Side-chain changes in a nanobody against a bacterial DUF3303 protein

The starting design was a 121-residue nanobody (VHH) modelled against a bacterial DUF3303 domain-containing protein. It sat with CDR1, CDR2 and one face of its framework along a target helix, while CDR3 lay beside a neighbouring target strand. All structures and binding outcomes described here were computed rather than measured.

Target sequence: MKHMIEWAFSSDTYERGMKQFLETGGPDPEGVKTIGRWHAPGSKYGFHLVEADPVDVTKLTAQWASLVDVTITPVIDDEEAKKGLSATF

Starting nanobody: QVQLQESGGGLVQPGGSLRLSCAASGRTSDIIVESWFRQAPGKEREFVAVADWKKNKIFYADSVQGRFTVSRDDAKNTVYLQMNSLKPEDTAVYYCAILLKLPDGTERLYWGQGTQVTVSS

Co-folded model of the target and the binder:
């Protein structure tokens, strides 16, 4: 299942979070496959698209929980959407 | 809109046992996973256990596998962490967390306040 993670630093966490990103590269934990990661210019917020089960999404977001607020949205691509919609229409 | 409250922490000798509780209140109808994390002083928060009860998928960190067991009581909206064969390295603040599906279709991770576990002679 694909999840779009919207992440945001607060003013209190931004500098620490950027240092952690620069040091670690934000690696994928086991069970998480990054499809893409995007930063708004300045990296105060951004978007991270992953393929993972909810268990593994939880592990990923918890690694950053002291630094970022996240909102997670289940998403599908065009081919997945066409497949579901073709069953209805 | 969800509050999580951990309890059951305390001081215990090595080899001892504790049972932590995490009571959820507020809107809890669409819990996706329930989980436990811990944070020792000066360290990053680390994964302990996570459960997707609907898919019967339960995972533990290697460091606690075989010693810790997660369970729940649906009637009380409470998840438990049974900790056996405790070691000094298990000393930490323990947090429960839930991944909750919201009415707008988004998902959000909610955290409890934490409960201290100290394993010492």
């Amino acid at each position: 299942m694909k999840h779009m993670i919207e992440w945001a630093f607060s003013s209190d966490t931004y500098e620490r979070g950027m240092k952690q990103f620069l040091e670690t590269g934000g690696p994928d934990p086991e069970g998480v496959k990054t499809i893409g990661r995007w930063h708004a210019p300045g990296s105060k917020y951004g978007f991270h698209l992953v393929e993972a089960d909810p268990v593994d999404v939880t592990k990923l977001t918890a690694q950053w929980a002291s630094l970022v607020d996240v909102t997670i949205t289940p998403v599908i691509d065009d081919e997945e959407a066409k497949k579901g919609l073709s069953a209805t229409f | 809109q969800v509050q999580l409250q951990e309890s059951g922490g305390g001081l215990v000798q090595p080899g001892g046992s504790l049972r932590l509780s995490c009571a959820a209140s507020g809107r809890t109808s669409d819990i996706i996973v329930e989980s436990w994390f811990r944070q020792a002083p000066g360290k990053e928060r680390e994964f302990v256990a996570v459960a997707d009860w609907k898919k019967n998928k339960i995972f533990y960190a290697d460091s606690v596998q075989g010693r810790f067991t997660v369970s729940r009581d649906d009637a009380k909206n409470t998840v438990y962490l049974q900790m056996n064969s405790l070691k000094p390295e298990d000393t930490a603040v323990y947090y429960c967390a839930i991944l909750l599906k919201l009415p707008d279709g988004t998902e959000r991770l909610y955290w409890g306040q934490g409960t201290q576990v100290t394993v010492s002679s």

Numbering runs sequentially along each chain and follows no antibody scheme. At the beginning of the target helix, CDR1 residue I32 rested on P54, and its neighbour V33 covered target P54, V55 and T58. From CDR2, V50 and F59 met target V55, and K57 formed a salt bridge with target D53. Further along, framework F47 lay against target K59, F37 against target T58 and A62, and W111 against target A62 and A65. In CDR3, T106 touched target T71, while E107 made a backbone-to-backbone hydrogen bond with target I72 and leaned on both I72 and P74.

Each candidate was made from the baseline, meaning the best design so far, and compared with it.

The first candidate, I32V in CDR1, ranked worse than the starting design. Isoleucine had rested on the ring of target P54, and with valine the complex could not be placed reliably. Valine keeps the branched shape but is one carbon shorter, so it may have covered the proline less well.

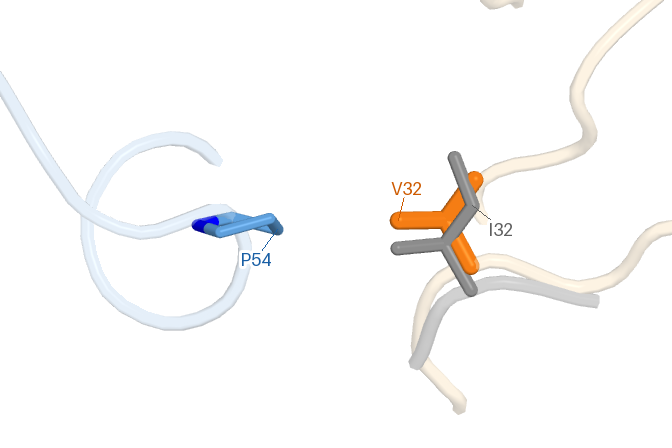
I32V beside target P54, with the old side chain in gray, the new one in orange and the target in blue. The close-ups each come from a single predicted structure, whose polar contacts are dashed; the discussion ignores those that don't recur across predictions.

L99P, in CDR3, was disfavored by the calculation. The leucine had only grazed target P54, T58 and I72, and the proline variant had no dependable binding geometry. Proline restricts the backbone and lacks an amide hydrogen, so it may have disturbed the base of the loop.

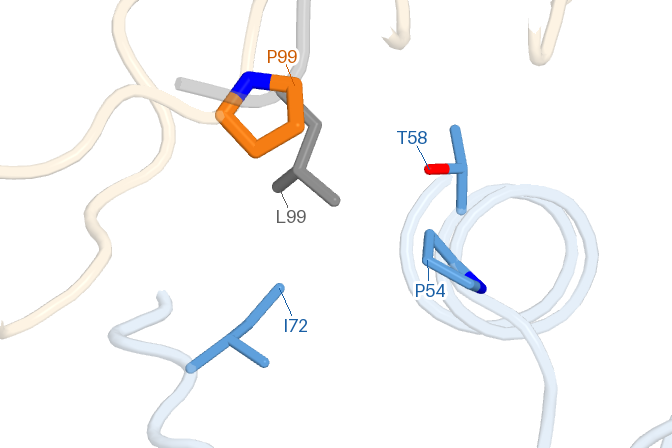
L99P with target P54, T58 and I72.

D52N+L99Y, which altered CDR2 and CDR3 together, gave a poorer predicted binder. Binder D52 had been at the fringe of target V55, and L99 had sat loosely between the target's helix and strand. The pair removed a negative charge and introduced a bulky aromatic ring, but the resulting complex was too uncertain to show what either did.

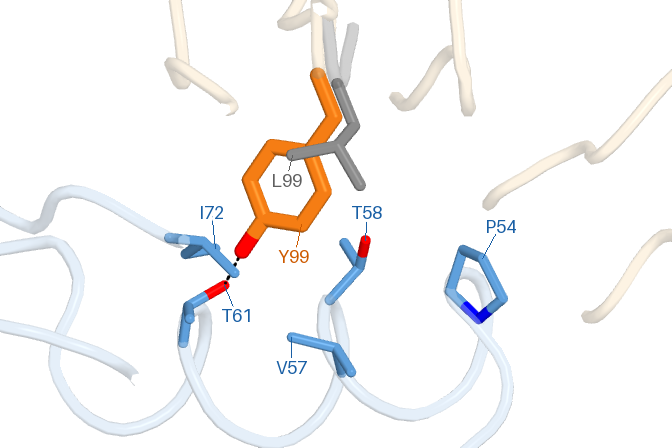
L99Y with target P54, V57, T58, T61 and I72.

The CDR3 pair L99H+E107L ranked below the baseline. Histidine put a polar ring where leucine had approached target P54, T58 and I72, while the second change removed the charge from the residue lying on target I72 and P74. No reliable arrangement emerged, and the loss could not be assigned to either change alone.

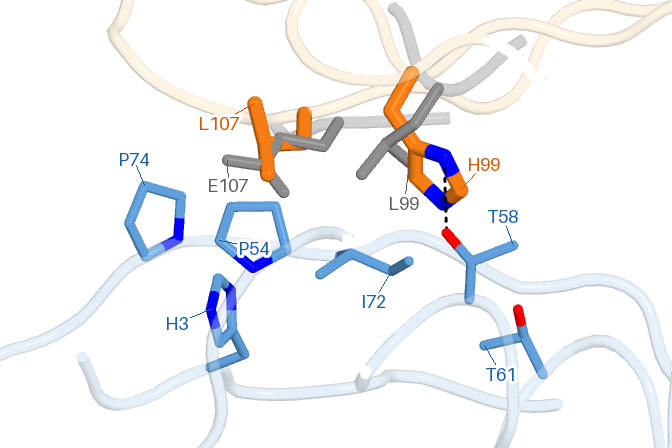
L99H+E107L with target H3, P54, T58, T61, I72 and P74.

D52N by itself was disfavored. Asparagine is about the size of aspartate but neutral, with a different hydrogen-bonding pattern. The faint original contact with target V55 did not explain the result, and the variant gave no trustworthy structure. One possibility is that aspartate helped CDR2 hold its shape.

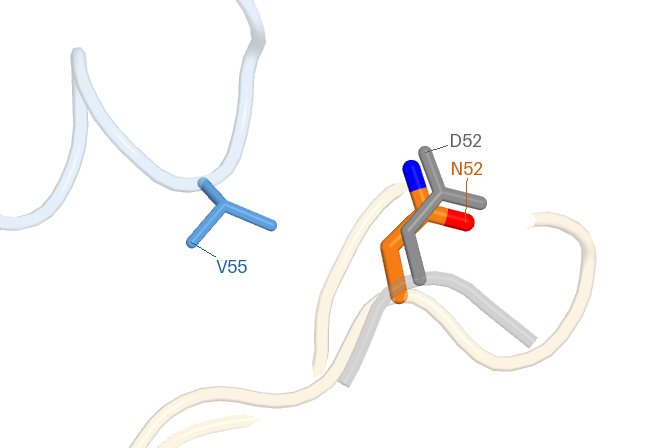
D52N beside target V55.

With I32F in CDR1, the design ranked worse. A flat, larger ring replaced the isoleucine on target P54, and the nanobody's placement became uncertain. Since a smaller and a larger hydrophobic residue had both lost ground, the position seemed to depend on shape as well as on nonpolar character.

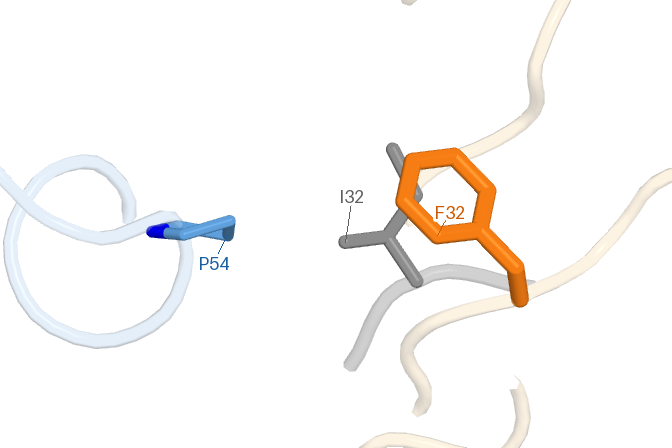
I32F beside target P54.

The calculation disfavored D52T+R108E, a combination of CDR2 and CDR3 changes. Binder D52 had brushed target V55, and R108 had brushed target V70 and T71. The new contacts could not be read with confidence. Reversing the charge at binder position 108 might have been unwelcome near the acidic target D69, but losing D52 could also have accounted for the outcome.

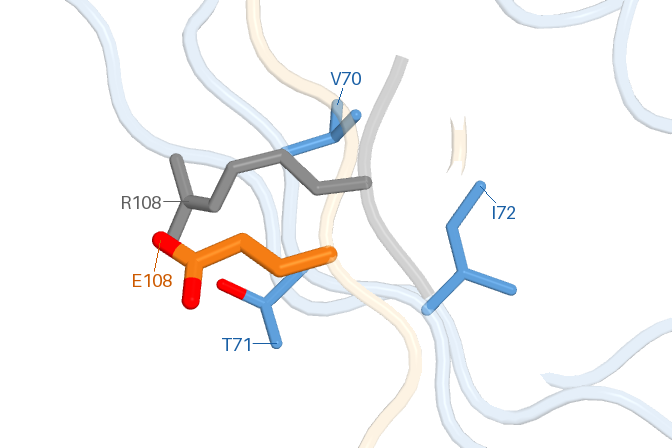
R108E with target V70, T71 and I72.

V33L+L99D, in CDR1 and CDR3, was a poorer predicted binder. V33 had fitted against target P54, V55 and T58, with binder L99 at the edge of the same patch. Leucine needs more room than valine, and aspartate is costly to bury among mostly nonpolar groups. Either could have hurt, and there was no well-defined complex to inspect.

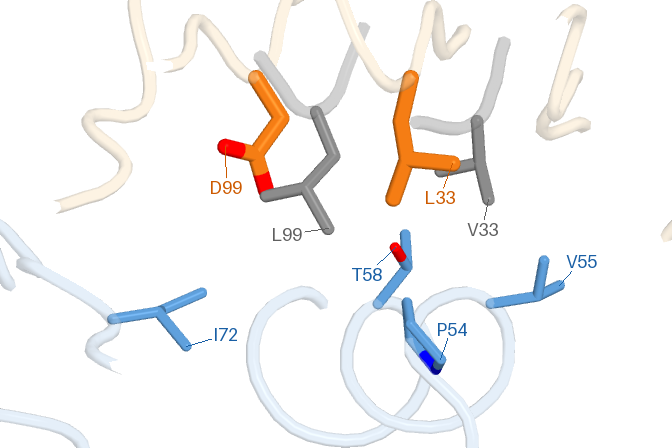
V33L+L99D with target P54, V55, T58 and I72.

V33M, a single change in CDR1, ranked worse. The compact valine on target P54, V55 and T58 gave way to a long, flexible side chain, and no convincing binding mode was found. This suggested limited room against the helix, a reading also compatible with the candidate that carried V33L.

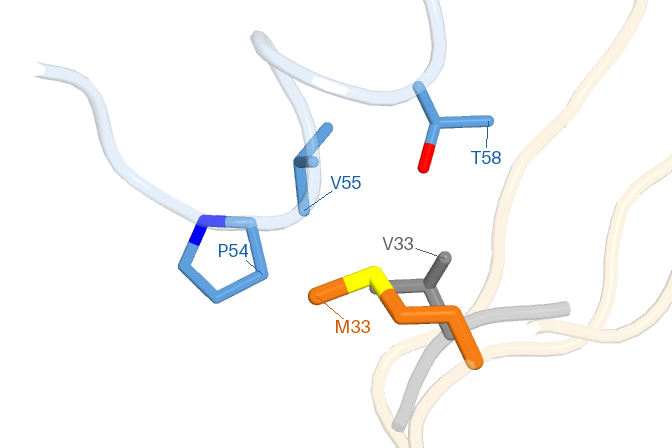
V33M with target P54, V55 and T58.

Changing CDR1 by I32R produced a poorer predicted binder. Arginine brought length and a positive charge to target P54, whose ring offers a charged group no partner, and the complex was again unresolved. Valine, phenylalanine and arginine had now all fallen short, which pointed to isoleucine's size and shape as the better match.

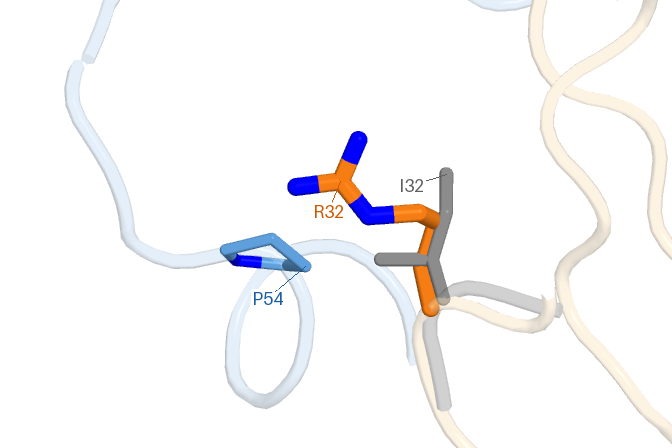
I32R beside target P54.

S35R, at the end of CDR1, was disfavored. The small serine had just reached target T58, and the arginine variant could not be positioned with confidence. A long, charged residue probably had too little space between the nanobody and the helix. The starting design remained the baseline.

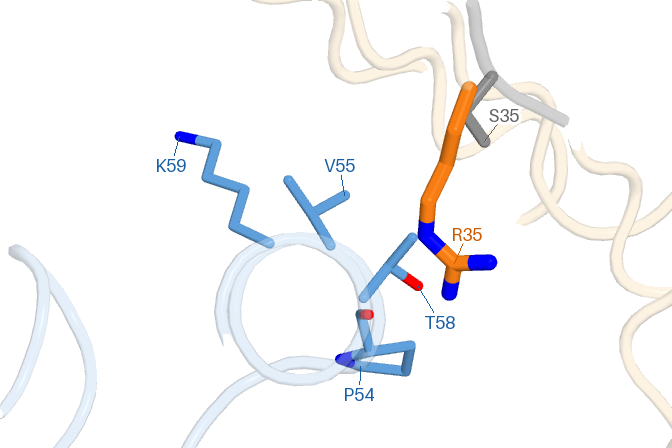
S35R laid onto the earlier design's pose, with target P54, V55, T58 and K59.

L109Y, in CDR3, ranked far better. Leucine had only skimmed target T58, T61 and A62. Tyrosine formed hydrogen bonds to target T58 and T61, and it lay against both threonines as well as V70 and I72 on the target strand. Its chemistry appeared to suit this mixed surface, with the ring covering nonpolar groups between helix and strand and the hydroxyl finding polar partners.

Contacts also appeared in the framework. Binder F37 reached target A65, and binder E44 gained a salt bridge with target R16 and a hydrogen bond to target S66. The tyrosine may therefore have helped seat the whole nanobody. L109Y was carried forward as the new baseline.

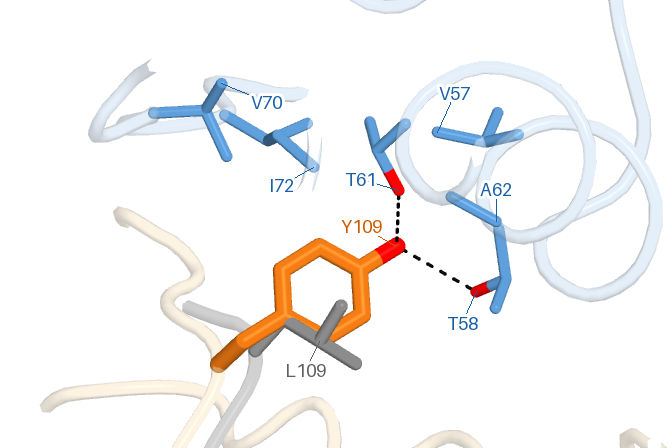
L109Y with target V57, T58, T61, A62, V70 and I72.

I32V, now made on the L109Y baseline, ranked worse. This time the complex could be interpreted, and valine still touched target P54. Elsewhere, binder L99 gained contact with target I72, but Y109 no longer lay against target T58, and a backbone hydrogen bond between binder R45 and target S66 was lost. Shortening this CDR1 side chain seemed to shift the fit well beyond its own site, and isoleucine stayed.

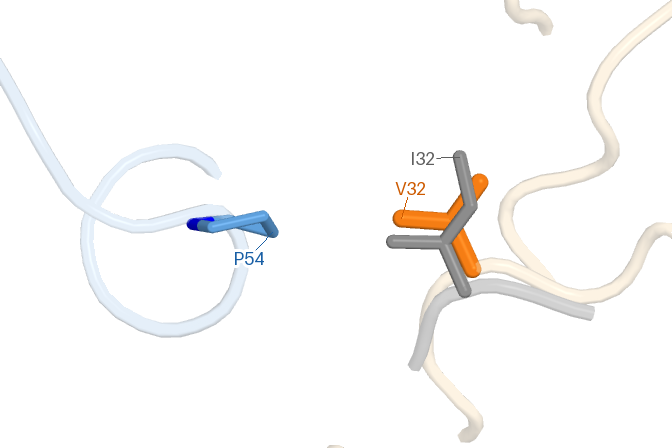
I32V in the L109Y background, beside target P54.

The CDR3 change K101R ranked about level with the baseline. Lysine had made no lasting contact with the target, and arginine only grazed target P74, while binder E44 settled against target S66. Exchanging one long, positive side chain for another at the margin of the interface apparently mattered little, and the change was not kept.

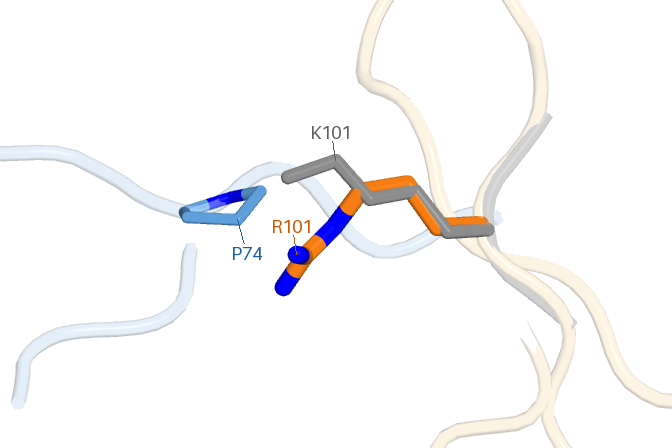
K101R near target P74.

F59I, in CDR2, was neither favored nor disfavored. Isoleucine lay against target V55 as phenylalanine had, and binder K57 gained a salt bridge with target D56. Either hydrophobic side chain seemed able to cover the valine, and the added charge pair brought no net predicted benefit. The baseline retained F59.

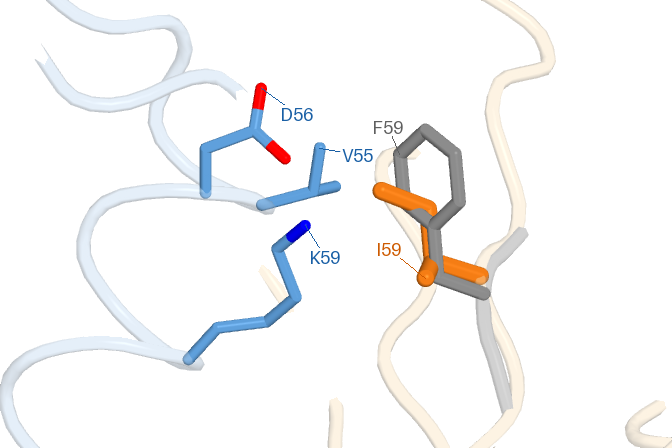
F59I with target V55, D56 and K59.

W53F+E107L, in CDR2 and CDR3, was favored by the calculation. Neither tryptophan nor phenylalanine at binder position 53 held a steady contact with the target. L107 kept the backbone hydrogen bond to target I72 and rested on target I72 and P74, as glutamate had, while binder F59 gained contact with target K59.

Leucine is plausibly a better match than a charged side chain for an isoleucine and proline surface, and a bond between backbones can survive such a swap. However, neither change was tested alone, so the gain belonged to the pair. E107L had also been part of a poorer candidate, with L99H and without Y109, so its value may depend on its company. Both changes joined L109Y in the baseline.

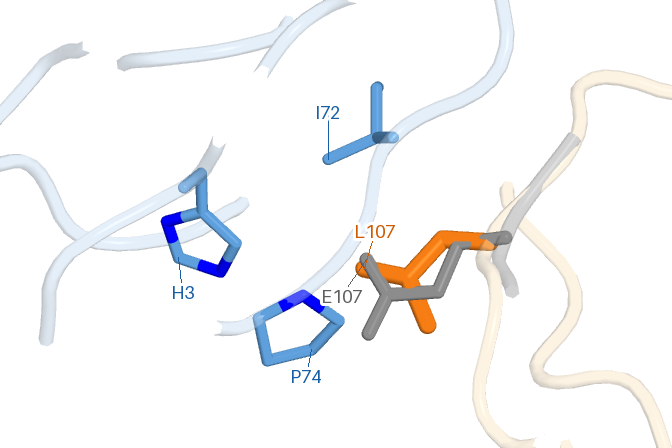
E107L with target H3, I72 and P74.

On this baseline, K101R left the ranking essentially unchanged. Neither lysine nor arginine engaged the target consistently, which agreed with the earlier impression that this CDR3 position lay outside the main interface. Lysine was retained.

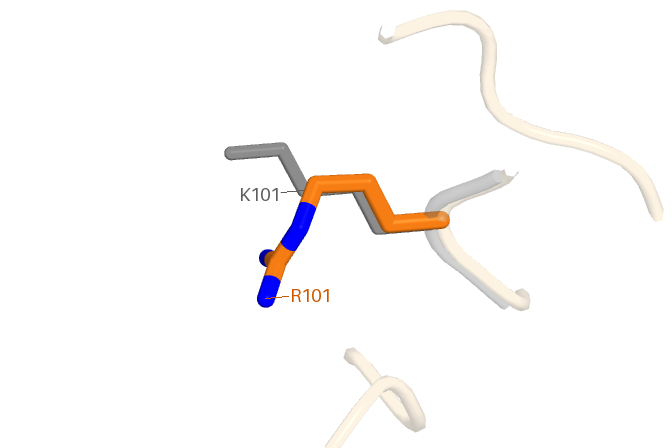
K101R, with no target residue close enough to be drawn.

N56G+K101R, in CDR2 and CDR3, was about as good a predicted binder as the baseline. Both positions lacked a stable target contact before and after the change. Glycine allows a loop more backbone freedom, but the pair showed no evident gain or cost, and neither change was adopted.

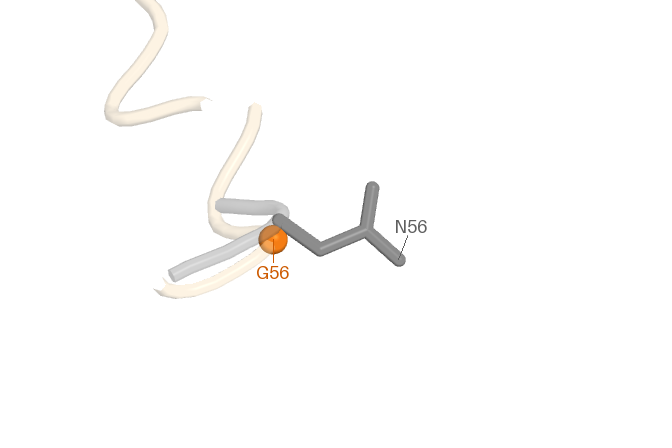
N56G, with no target residue close enough to be drawn.

The best design overall was W53F+E107L+L109Y. It ranked far better than the starting design, and its interface was predicted with confidence.

Final nanobody: QVQLQESGGGLVQPGGSLRLSCAASGRTSDIIVESWFRQAPGKEREFVAVADFKKNKIFYADSVQGRFTVSRDDAKNTVYLQMNSLKPEDTAVYYCAILLKLPDGTLRYYWGQGTQVTVSS

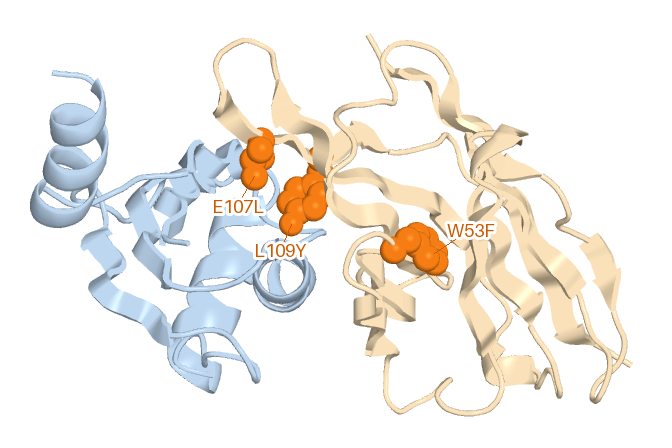
The whole final complex, with the target in pale blue, the binder in pale orange and the side chains that differ from the start as orange spheres.

Taken together, the predictions favored a binder that held the target's helix and adjacent strand at once. The clearest preference was for tyrosine at binder position 109, where it hydrogen-bonded to target T58 and T61 and covered target V70 and I72. Along the strand, the favored design had binder residue 107 paired by its backbone with target I72 and presenting a leucine to I72 and P74, though that leucine was supported only together with W53F. On either side, binder T106 touched target T71, and R108 formed a salt bridge with target D69 and a hydrogen bond to T71.

On the helix, the predictions favored keeping the branched, nonpolar I32 and V33 over target P54 and V55. Binder V50 and F59 added hydrophobic cover, with isoleucine serving about equally at 59, and the framework aromatics F37, F47 and W111 covered the patch at target A62 and A65. Polar contacts bordered this surface, from binder K57 to target D53, from binder E44 to target R16 and S66, and from binder R45 to target S66. The framework residues, V50 and K57 were never varied, so their roles were inferred from the model alone.

The changes to avoid, according to the predictions, were valine, phenylalanine or arginine at binder position 32, methionine at 33, arginine at 35, asparagine at 52 and proline at 99. Every combination that replaced D52 or L99 also ranked worse, so a light contact did not mean that a residue was free to change. Apart from I32V, these were tested only on the starting design. The changes tried at the peripheral binder positions 56 and 101 offered no predicted advantage.